Target, a peptidyl-prolyl cis-trans isomerase from a Saprospirales bacterium: MTKQQKMWYAMGVLIGTDFKGQGEATIDSESLLAGMTDVYAGNEKIAAEEAAQIVGDYRAQKMSVVGTAWLAENAKKEGVQSLPSGLQYKVLSKGDGAKKPVAADTVSTHYEGSLINGQVFDSSYKRGEPVAFPLNRVIAGWTEGIQLMTEGDTFEFYIPFNLGYGAQGAGNDIPPYATLIFKVELLGIE

Starting design, a 65-residue minibinder: MKASKDRIIYLMQVAYLLDEYEKSGGSEEVLAEMKALMADYLRDTGDEAVFPALERYLEVVRELQ

Predicted complex (target, then binder):
């Protein structure tokens, strides 16, 4: 393999790794190559803006399907509780407290959030500062789930997209239709 | 509502207000609160990358109706 051939092969490895990480079991290499070839010939059948929309919509729908299947398997795991809303949770640790928050309370927490592919998108532990917020001003899965906790508890929540950031996601941090995993430590009710 | 300086909690606050905007049938008061929240977050953190155009968010929310 020449140096240039090695570079193009490495590009393909990065692209394939990305597709595989997003849940593609196979790729249509013929159609992919046709799109690239057509752009170079100046006769692409789909404008770049429309192509971005098509790819985005496909990836968003794939995320929803993968997330739904993931939640179905997660519900079978030991210790996981399923609620009528579709929210799932597992008790990781019980504290000494007796008081549960209500939706109108402000709570103080540590949290770690991740996607079902294992990618951690944030952790208050890494910043070293707990976070306080009105419990009725957050995503529905947190509003419902944290009311099940008492002070000192640590739960893990498994949040379907409709109880999270929905079809639109949230900026660059949360993709559309994302299923969320949140470990939440309830530090106090203010 | 005061904007959290925590990026993820701030994004949860935005998601909450988008839901309230939808439930209200497009309340001008909720829209004004959401714009104020976003402006406060930007002023406090300097983080512009979090703000896709407000109109696009509203279009996506309406399409889900």
């Amino acid at each position: 393999m020449t140096k240039q051939q090695k570079m193009w092969y490495a590009m393909g490895v990065l692209i394939g790794t990305d597709f595989k990480g997003q849940g593609e079991a196979t790729i249509d290499s013929e159609s992919l190559l046709a799109g690239m070839t057509d752009v170079y010939a100046g006769n692409e059948k789909i404008a770049a803006e429309e192509a971005a929309q098509i790819v985005g919509d496909y990836r968003a729908q794939k995320m929803s399907v993968v997330g739904t299947a993931w939640l179905a398997e997660n519900a079978k795991k030991e210790g996981v509780q399923s609620l009528p809303s579709g929210l799932q949770y597992k008790v990781l640790s019980k504290g000494d407290g007796a008081k549960k928050p209500v939706a109108a309370d402000t709570v103080s927490t540590h949290y770690e959030g991740s996607l079902i592919n294992g990618q951690v998108f944030d952790s208050s532990y890494k910043r070293g500062e707990p976070v306080a917020f009105p419990l009725n001003r957050v995503i529905a899965g947190w509003t419902e789930g944290i009311q099940l906790m008492t002070e000192g508890d640590t739960f893990e929540f498994y949040i379907p997209f409709n109880l999270g950031y929905g079809a639109q996601g949230a900026g660059n941090d949360i993709p559309p239709y994302a299923t969320l995993i949140f470990k939440v430590e309830l530090l106090g009710i203010e | 509502m005061k904007a959290s300086k925590d990026r993820i909690i701030y994004l949860m606050q935005v998601a909450y207000l988008l839901d309230e905007y939808e439930k209200s049938g497009g309340s001008e008061e909720v829209l004004a609160e959401m714009k104020a929240l976003m402006a406060d977050y930007l002023r406090d953190t300097g983080d512009e990358a979090v703000f896709p155009a407000l109109e696009r968010y509203l279009e996506v929310v309406r399409e889900l109706q």

The target site comprised an aromatic pocket (Y111, F121, F133, W142, Y165, F182), flanked by loop residues N136 to I139 and A167 to I174, with D122 and R127 nearby. Binder helix 1 placed I8, I9 and M12 in the pocket, while helix 3 lay against the second of these loops. Throughout, residues numbered up to 65 belong to the binder and those above 100 to the target.

All structures and binding outcomes were computed, and no affinity was measured. Each mutant was compared with the parent sequence, meaning the best design up to that point.

## Mutant 1

The substitutions I9->D, A49->L and R56->A made the modelled interaction much weaker, and the binder could not be placed reliably. I9 had rested against target Y111, V131, F133 and W142, whereas A49 and R56 had no persistent contacts. A carboxylate is costly to bury among nonpolar groups, making D9 the likeliest cause, although it was not tested alone.

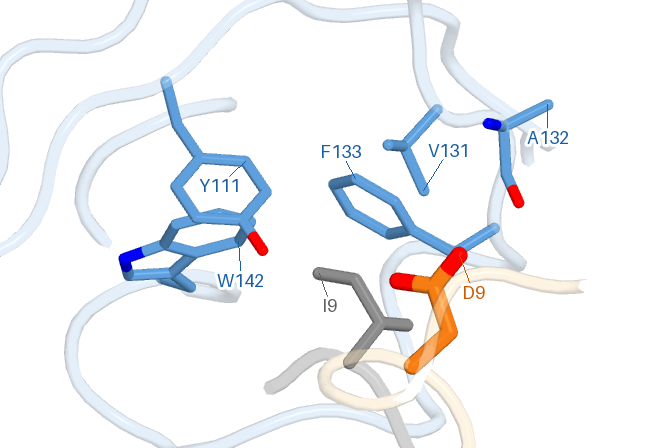
I9->D, overlaid on the parent pose, is shown near target Y111, V131, F133 and W142, with the old side chain in gray, the new in orange and target residues in blue. Only one of the repeated predictions is pictured each time, with dashes for its possible hydrogen bonds; the discussion ignores those that don't recur across predictions.

## Mutant 2

With L11->D and L64->R, predicted affinity was essentially unchanged. D11 lay against target Y165 and A170 as leucine had, and position 64 stayed clear of the target. Tolerance of a charge suggested that position 11 was partly exposed to solvent. The starting design remained the parent.

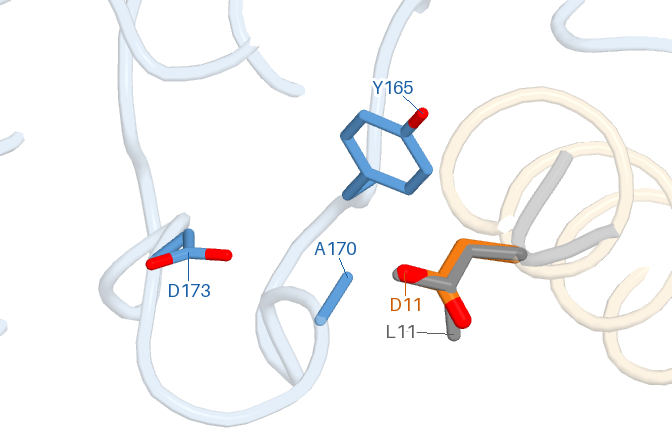
L11->D is shown with target Y165, A170 and D173.

## Mutant 3

I8->M with L64->Y gave neither a better nor a poorer predicted binder, and was not retained. M8 kept the contacts with target Y111, F121 and D122, but lost those with D173 and F182 and a backbone hydrogen bond to Y165. Binder D6 and I9 no longer packed against Y111, while L18 reached Q168; Y64 made no lasting contact. Flexible methionine apparently supported an altered but comparable fit.

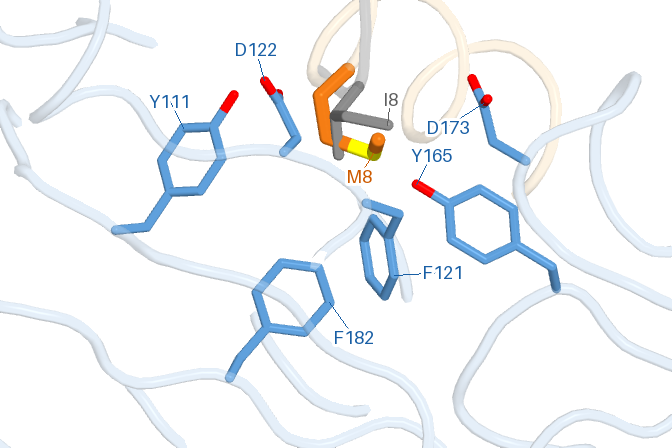
I8->M is shown among target Y111, F121, D122, Y165, D173 and F182.

## Mutant 4

The mutant carrying M12->F and V60->A was far less likely to bind, by the model, and had no well-defined binding position. M12 had fitted among target V138, I139, W142, Y165 and F182, while V60 had touched only Q168. A rigid ring may not fit a space that methionine can bend into, though the pairing left the cause uncertain.

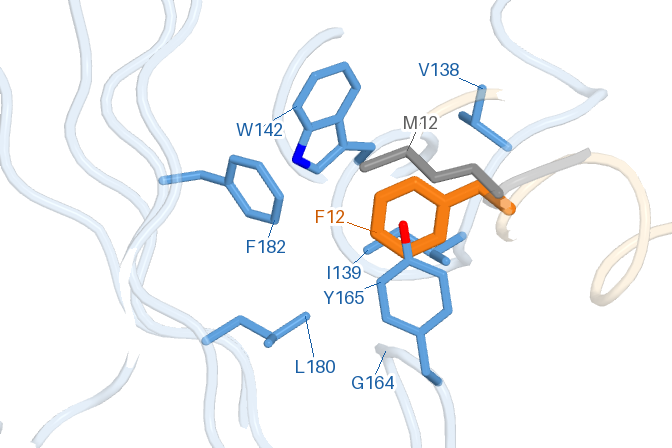
M12->F, overlaid on the parent pose, is shown among target V138, I139, W142, Y165 and F182.

## Mutant 5

Combining D6->L, I9->V and R56->Q lowered predicted affinity and left the binder's placement uncertain. D6 had formed a hydrogen bond with target Y111 and a salt bridge with R127. Leucine could make neither, although it removed a negative charge from beside D122. Valine offered the pocket less nonpolar surface than I9, and R56 had no stable contact to lose. The changes at 6 and 9 could both have contributed.

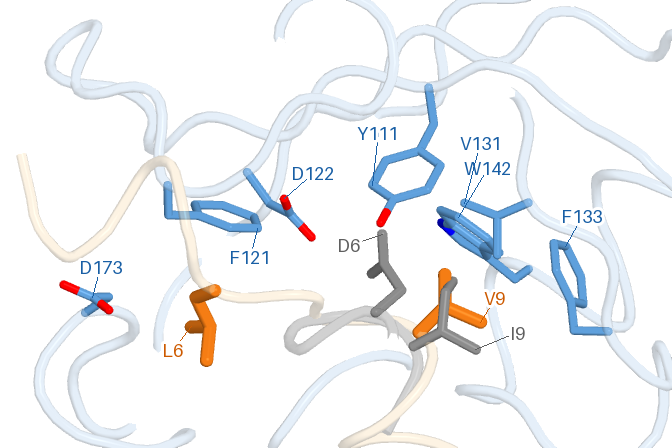
I9->V and D6->L are shown with target Y111, F121, D122, V131, F133 and W142.

## Mutant 6

After L11->V and Y16->N, the modelled interface deteriorated sharply, and no dependable pose emerged. Y16 had both leaned on and hydrogen-bonded to target R137, a pairing that the much shorter asparagine would struggle to reproduce. Valine might also have fallen short of Y165 and A170, and its β-branch is less suited to a helix than leucine. The two effects could not be separated.

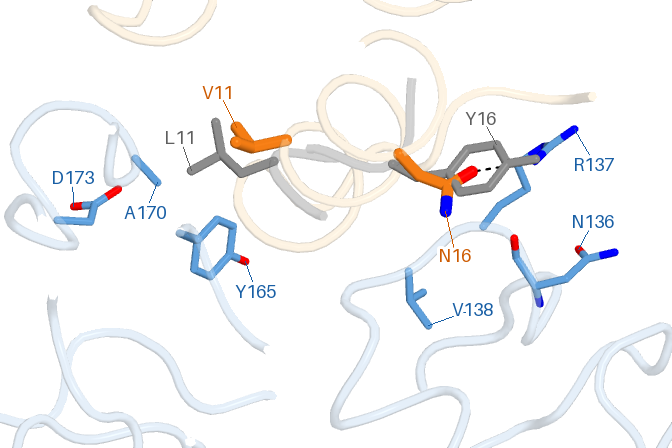
Y16->N and L11->V are shown with target R137, V138, Y165, A170 and D173.

## Mutant 7

I8->L together with L64->I produced a much poorer predicted binder that lacked a reliable pose. Position 64 had been away from the target and had accepted arginine and tyrosine, so suspicion fell on position 8. Leucine branches farther from the backbone than isoleucine and is less adaptable than methionine, so it may have fitted badly among target Y111, F121 and F182.

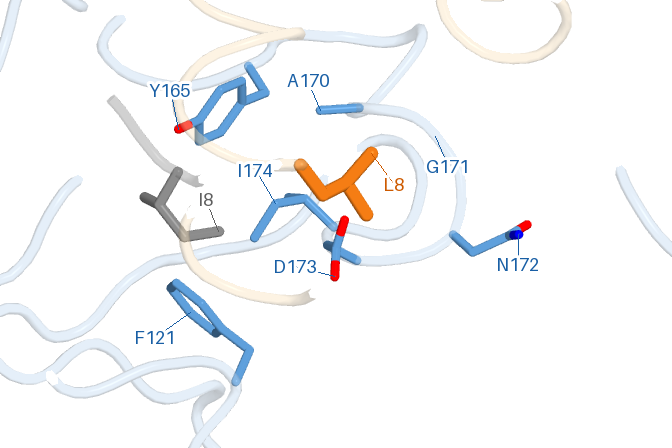
I8->L, overlaid on the parent pose, is shown near target F121, Y165, D173 and I174.

## Mutant 8

The single substitution L11->Y strengthened the modelled interaction. Tyrosine preserved the contacts with target Y165 and A170 and extended to D173, adding both packing and a hydrogen bond. A long aromatic side chain with a polar tip appeared well matched to this pocket edge, where nonpolar surface met an acidic group. This mutant became the parent sequence.

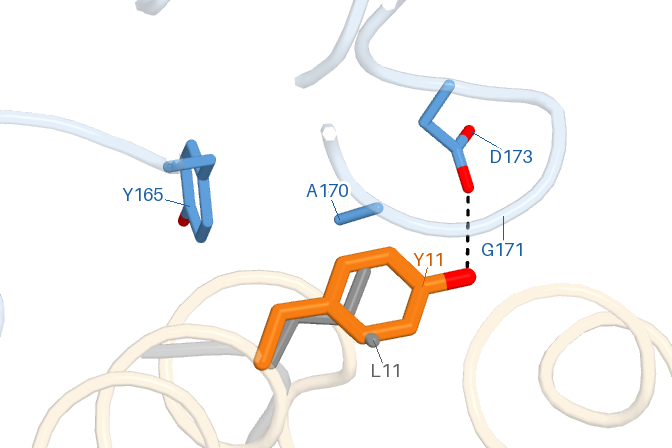
L11->Y is shown with target Y165, A170, G171 and D173.

## Mutant 9

Predicted affinity fell steeply with R7->Y, Y11->I and P52->T, and the complex could not be modelled with confidence. The first two substitutions removed the groups that had bonded to target D173: the charge of R7 and the hydroxyl of Y11. P52 had only grazed G171 and N172, but replacing a proline could also have altered the helix 3 backbone. No single cause was established.

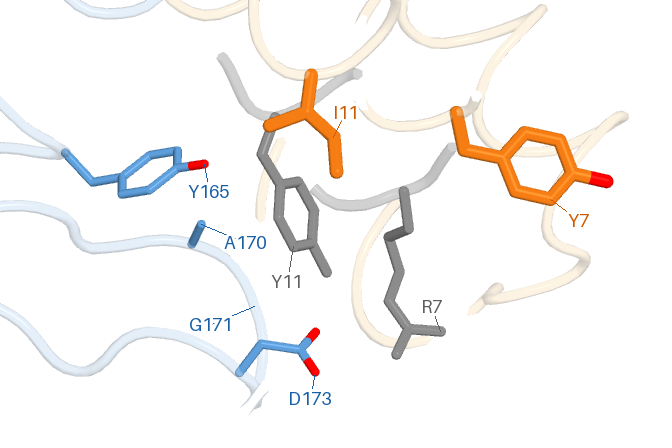
Y11->I and R7->Y, overlaid on the parent pose, are shown near target Y165, A170, G171 and D173.

## Mutant 10

Y10->F and A53->V yielded a much better predicted binder, which became the parent sequence. The contacts did not readily explain the gain. Position 10 had no sustained target contact before or after, and V53 met target A170 as alanine had. Binder Y16 gained a contact with V138, while R7 and Y11 lost their interactions with D173, which were evidently not indispensable. Improved packing within the binder or a snugger fit at A170 was possible, but neither substitution was tested alone.

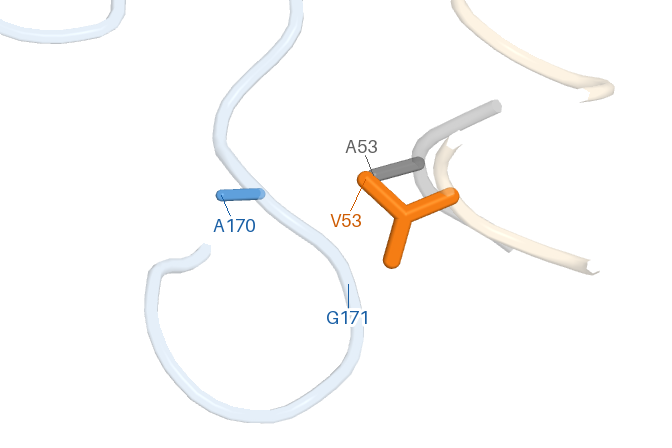
A53->V is shown beside target A170 and G171.

## Mutant 11

D6->L and Q13->R made the design far less likely to bind, by the model, with no trustworthy pose. As in mutant 5, leucine could not replace the bonds from D6 to target Y111 and R127. Q13 had only brushed R137, and arginine there may have introduced charge repulsion. A second loss involving D6->L pointed toward a role for the aspartate, without isolating it.

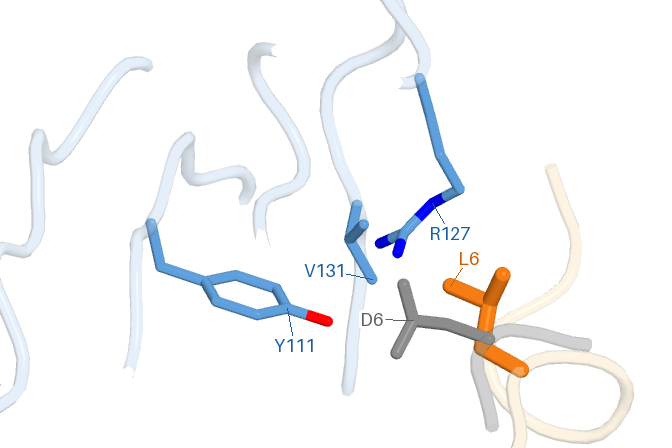
D6->L is shown with target Y111, R127 and V131.

## Mutant 12

A15->L alone caused a large drop in predicted affinity, and the binder no longer had a well-defined position. Alanine had sat against target Y165. Its methyl group probably occupied a tight space that could not take leucine's branched bulk so near the helix.

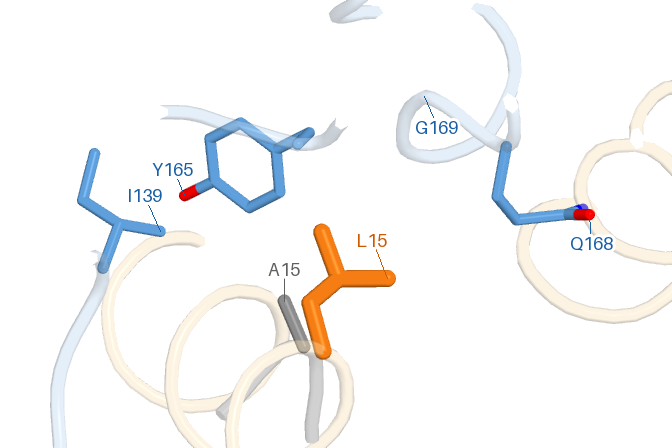
A15->L, overlaid on the parent pose, is shown near target I139, Y165, Q168 and G169.

## Mutant 13

With L42->Y, V60->A and E63->R, the modelled interaction held steady, and the parent was kept. Position 42 stayed out of the interface, A60 skimmed target Q168 as valine had, and R63 reached it only marginally. Binder R7 and Y11 regained their interactions with D173, while V53 lost its contact with A170. The tolerance of V60->A here made M12->F the more probable cause of the decline in mutant 4.

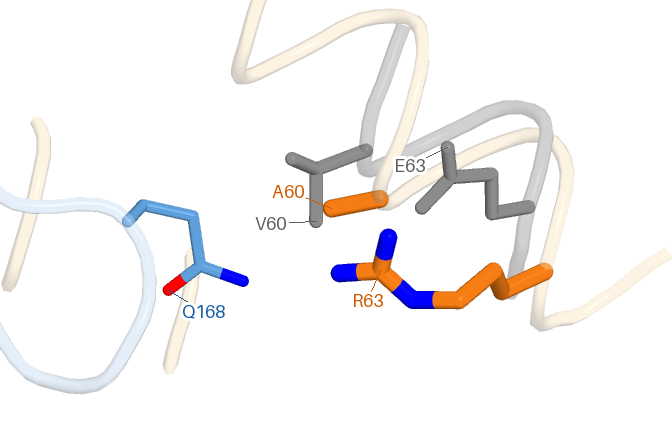
V60->A and E63->R are shown near target Q168.

## Mutant 14

The modelled interface improved with L18->F, E22->K and L42->Y, and all three were carried into the parent sequence. F18 rested against target Q168, where leucine had made no consistent contact; positions 22 and 42 remained outside the interface. Binder R7 and Y11 re-engaged D173. Lost were the contacts of Y16 with V138 and V53 with A170, and a hydrogen bond from Y57 to the G169 backbone. A ring lying against the glutamine was a plausible source of the gain, but its contribution was not isolated.

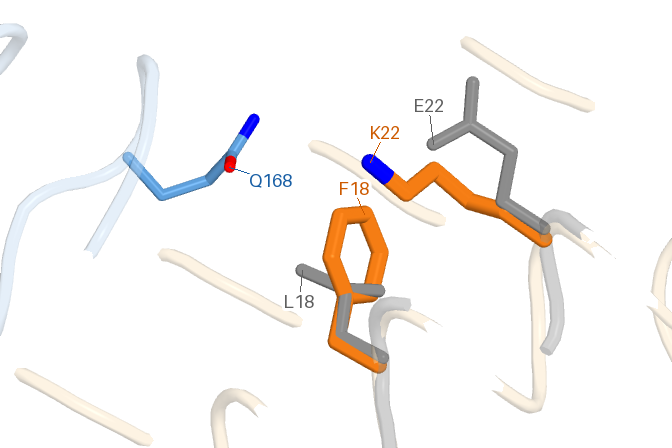
L18->F and E22->K are shown with target Q168.

## Mutant 15

The reversions Y11->L and F18->L weakened the modelled interaction and were discarded. L11 made only glancing contact with target Y165 and A170 and none with D173, whereas L18 still reached Q168. The R7 salt bridge disappeared, as did the contacts of I8 with F182 and P52 with G171. New contacts of I9 with Y111, and of V53 with A170 and G171, apparently did not compensate. The result agreed with the benefit of Y11 in mutant 8, although losing F18 may also have mattered.

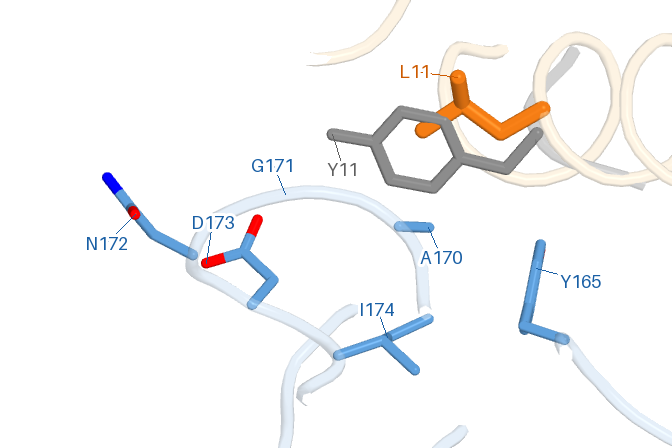
Y11->L is shown with target Y165, A170, G171 and D173.

## Mutant 16

V30->I left predicted affinity about where it had been, so the parent stood. Neither side chain at this helix 2 position engaged the target, and the added methylene was presumably accommodated with little disturbance.

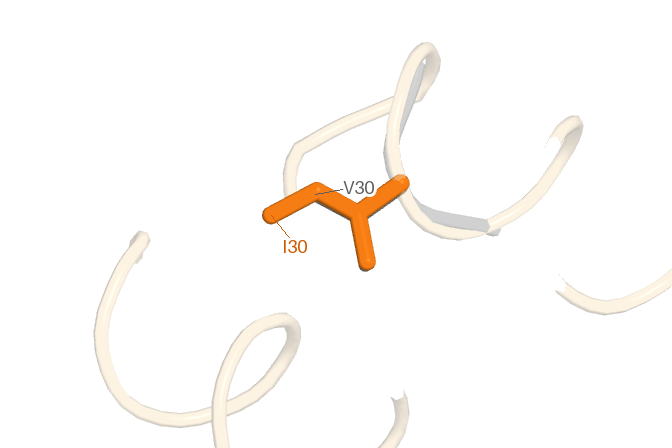
V30->I is shown, with no target residue close enough to be drawn.

## Mutant 17

A15->R with R56->Q was about as likely to bind as the parent, by the model, and was not adopted. A15 had only lightly touched target I139 and Y165. R15 packed against both and formed hydrogen bonds with Q168 and the Y165 backbone. Q56 bonded to the backbone of Q168 and G171, where arginine had merely grazed A167 and Q168. The costs of desolvating and ordering these side chains may have offset the new bonds. Unlike leucine, arginine is slender near the backbone, which could explain its fit at position 15.

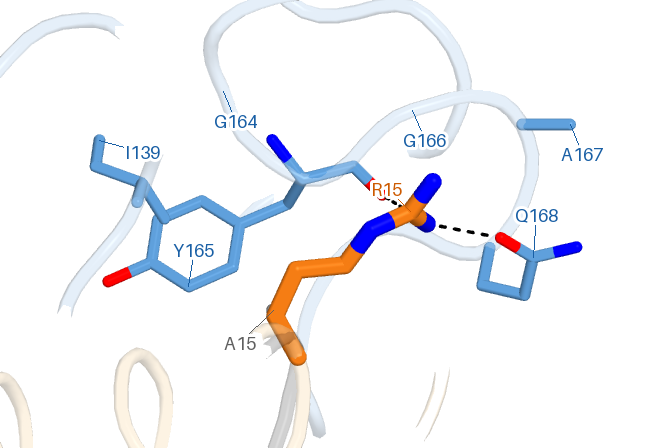
A15->R is shown with target I139, Y165, A167 and Q168.

## Final design and site preferences

The best design was mutant 14, a much better predicted binder than the starting design, with a confidently modelled interface. It carried Y10->F, L11->Y, L18->F, E22->K, L42->Y and A53->V.

Final sequence: MKASKDRIIFYMQVAYLFDEYKKSGGSEEVLAEMKALMADYYRDTGDEAVFPVLERYLEVVRELQ

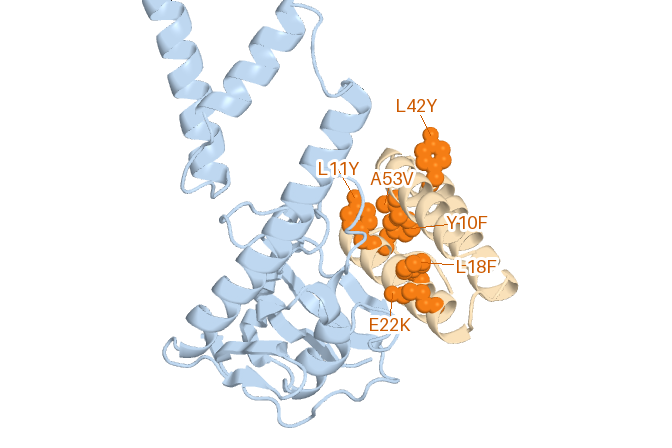
The final complex is shown with the target in pale blue, the binder in pale orange and side chains that differ from the start as orange spheres.

The predictions favored a closely fitted nonpolar core on binder helix 1: I8 against target Y111, F121 and F182, I9 against V131, F133 and W142, and flexible M12 among V138, I139, W142, Y165 and F182. Methionine was tolerated at position 8. Leucine at 8, aspartate or valine at 9 and phenylalanine at 12 all accompanied losses, though always alongside other substitutions.

Around that core, the predictions favored an acidic residue at 6 for target R127 and Y111, arginine at 7 near D173, and tyrosine at 16 against R137. The best-isolated gain was tyrosine at 11, spanning Y165, A170 and D173, while β-branched residues there appeared only in poorer predicted binders. F10 with V53 gave the largest modelled gain, for unclear reasons, and F18 against Q168 belonged to another favorable combination. The clearest feature to avoid was branched bulk at position 15, beside target Y165, where alanine sufficed and the extra hydrogen bonds of arginine, tested with Q56, brought no predicted advantage.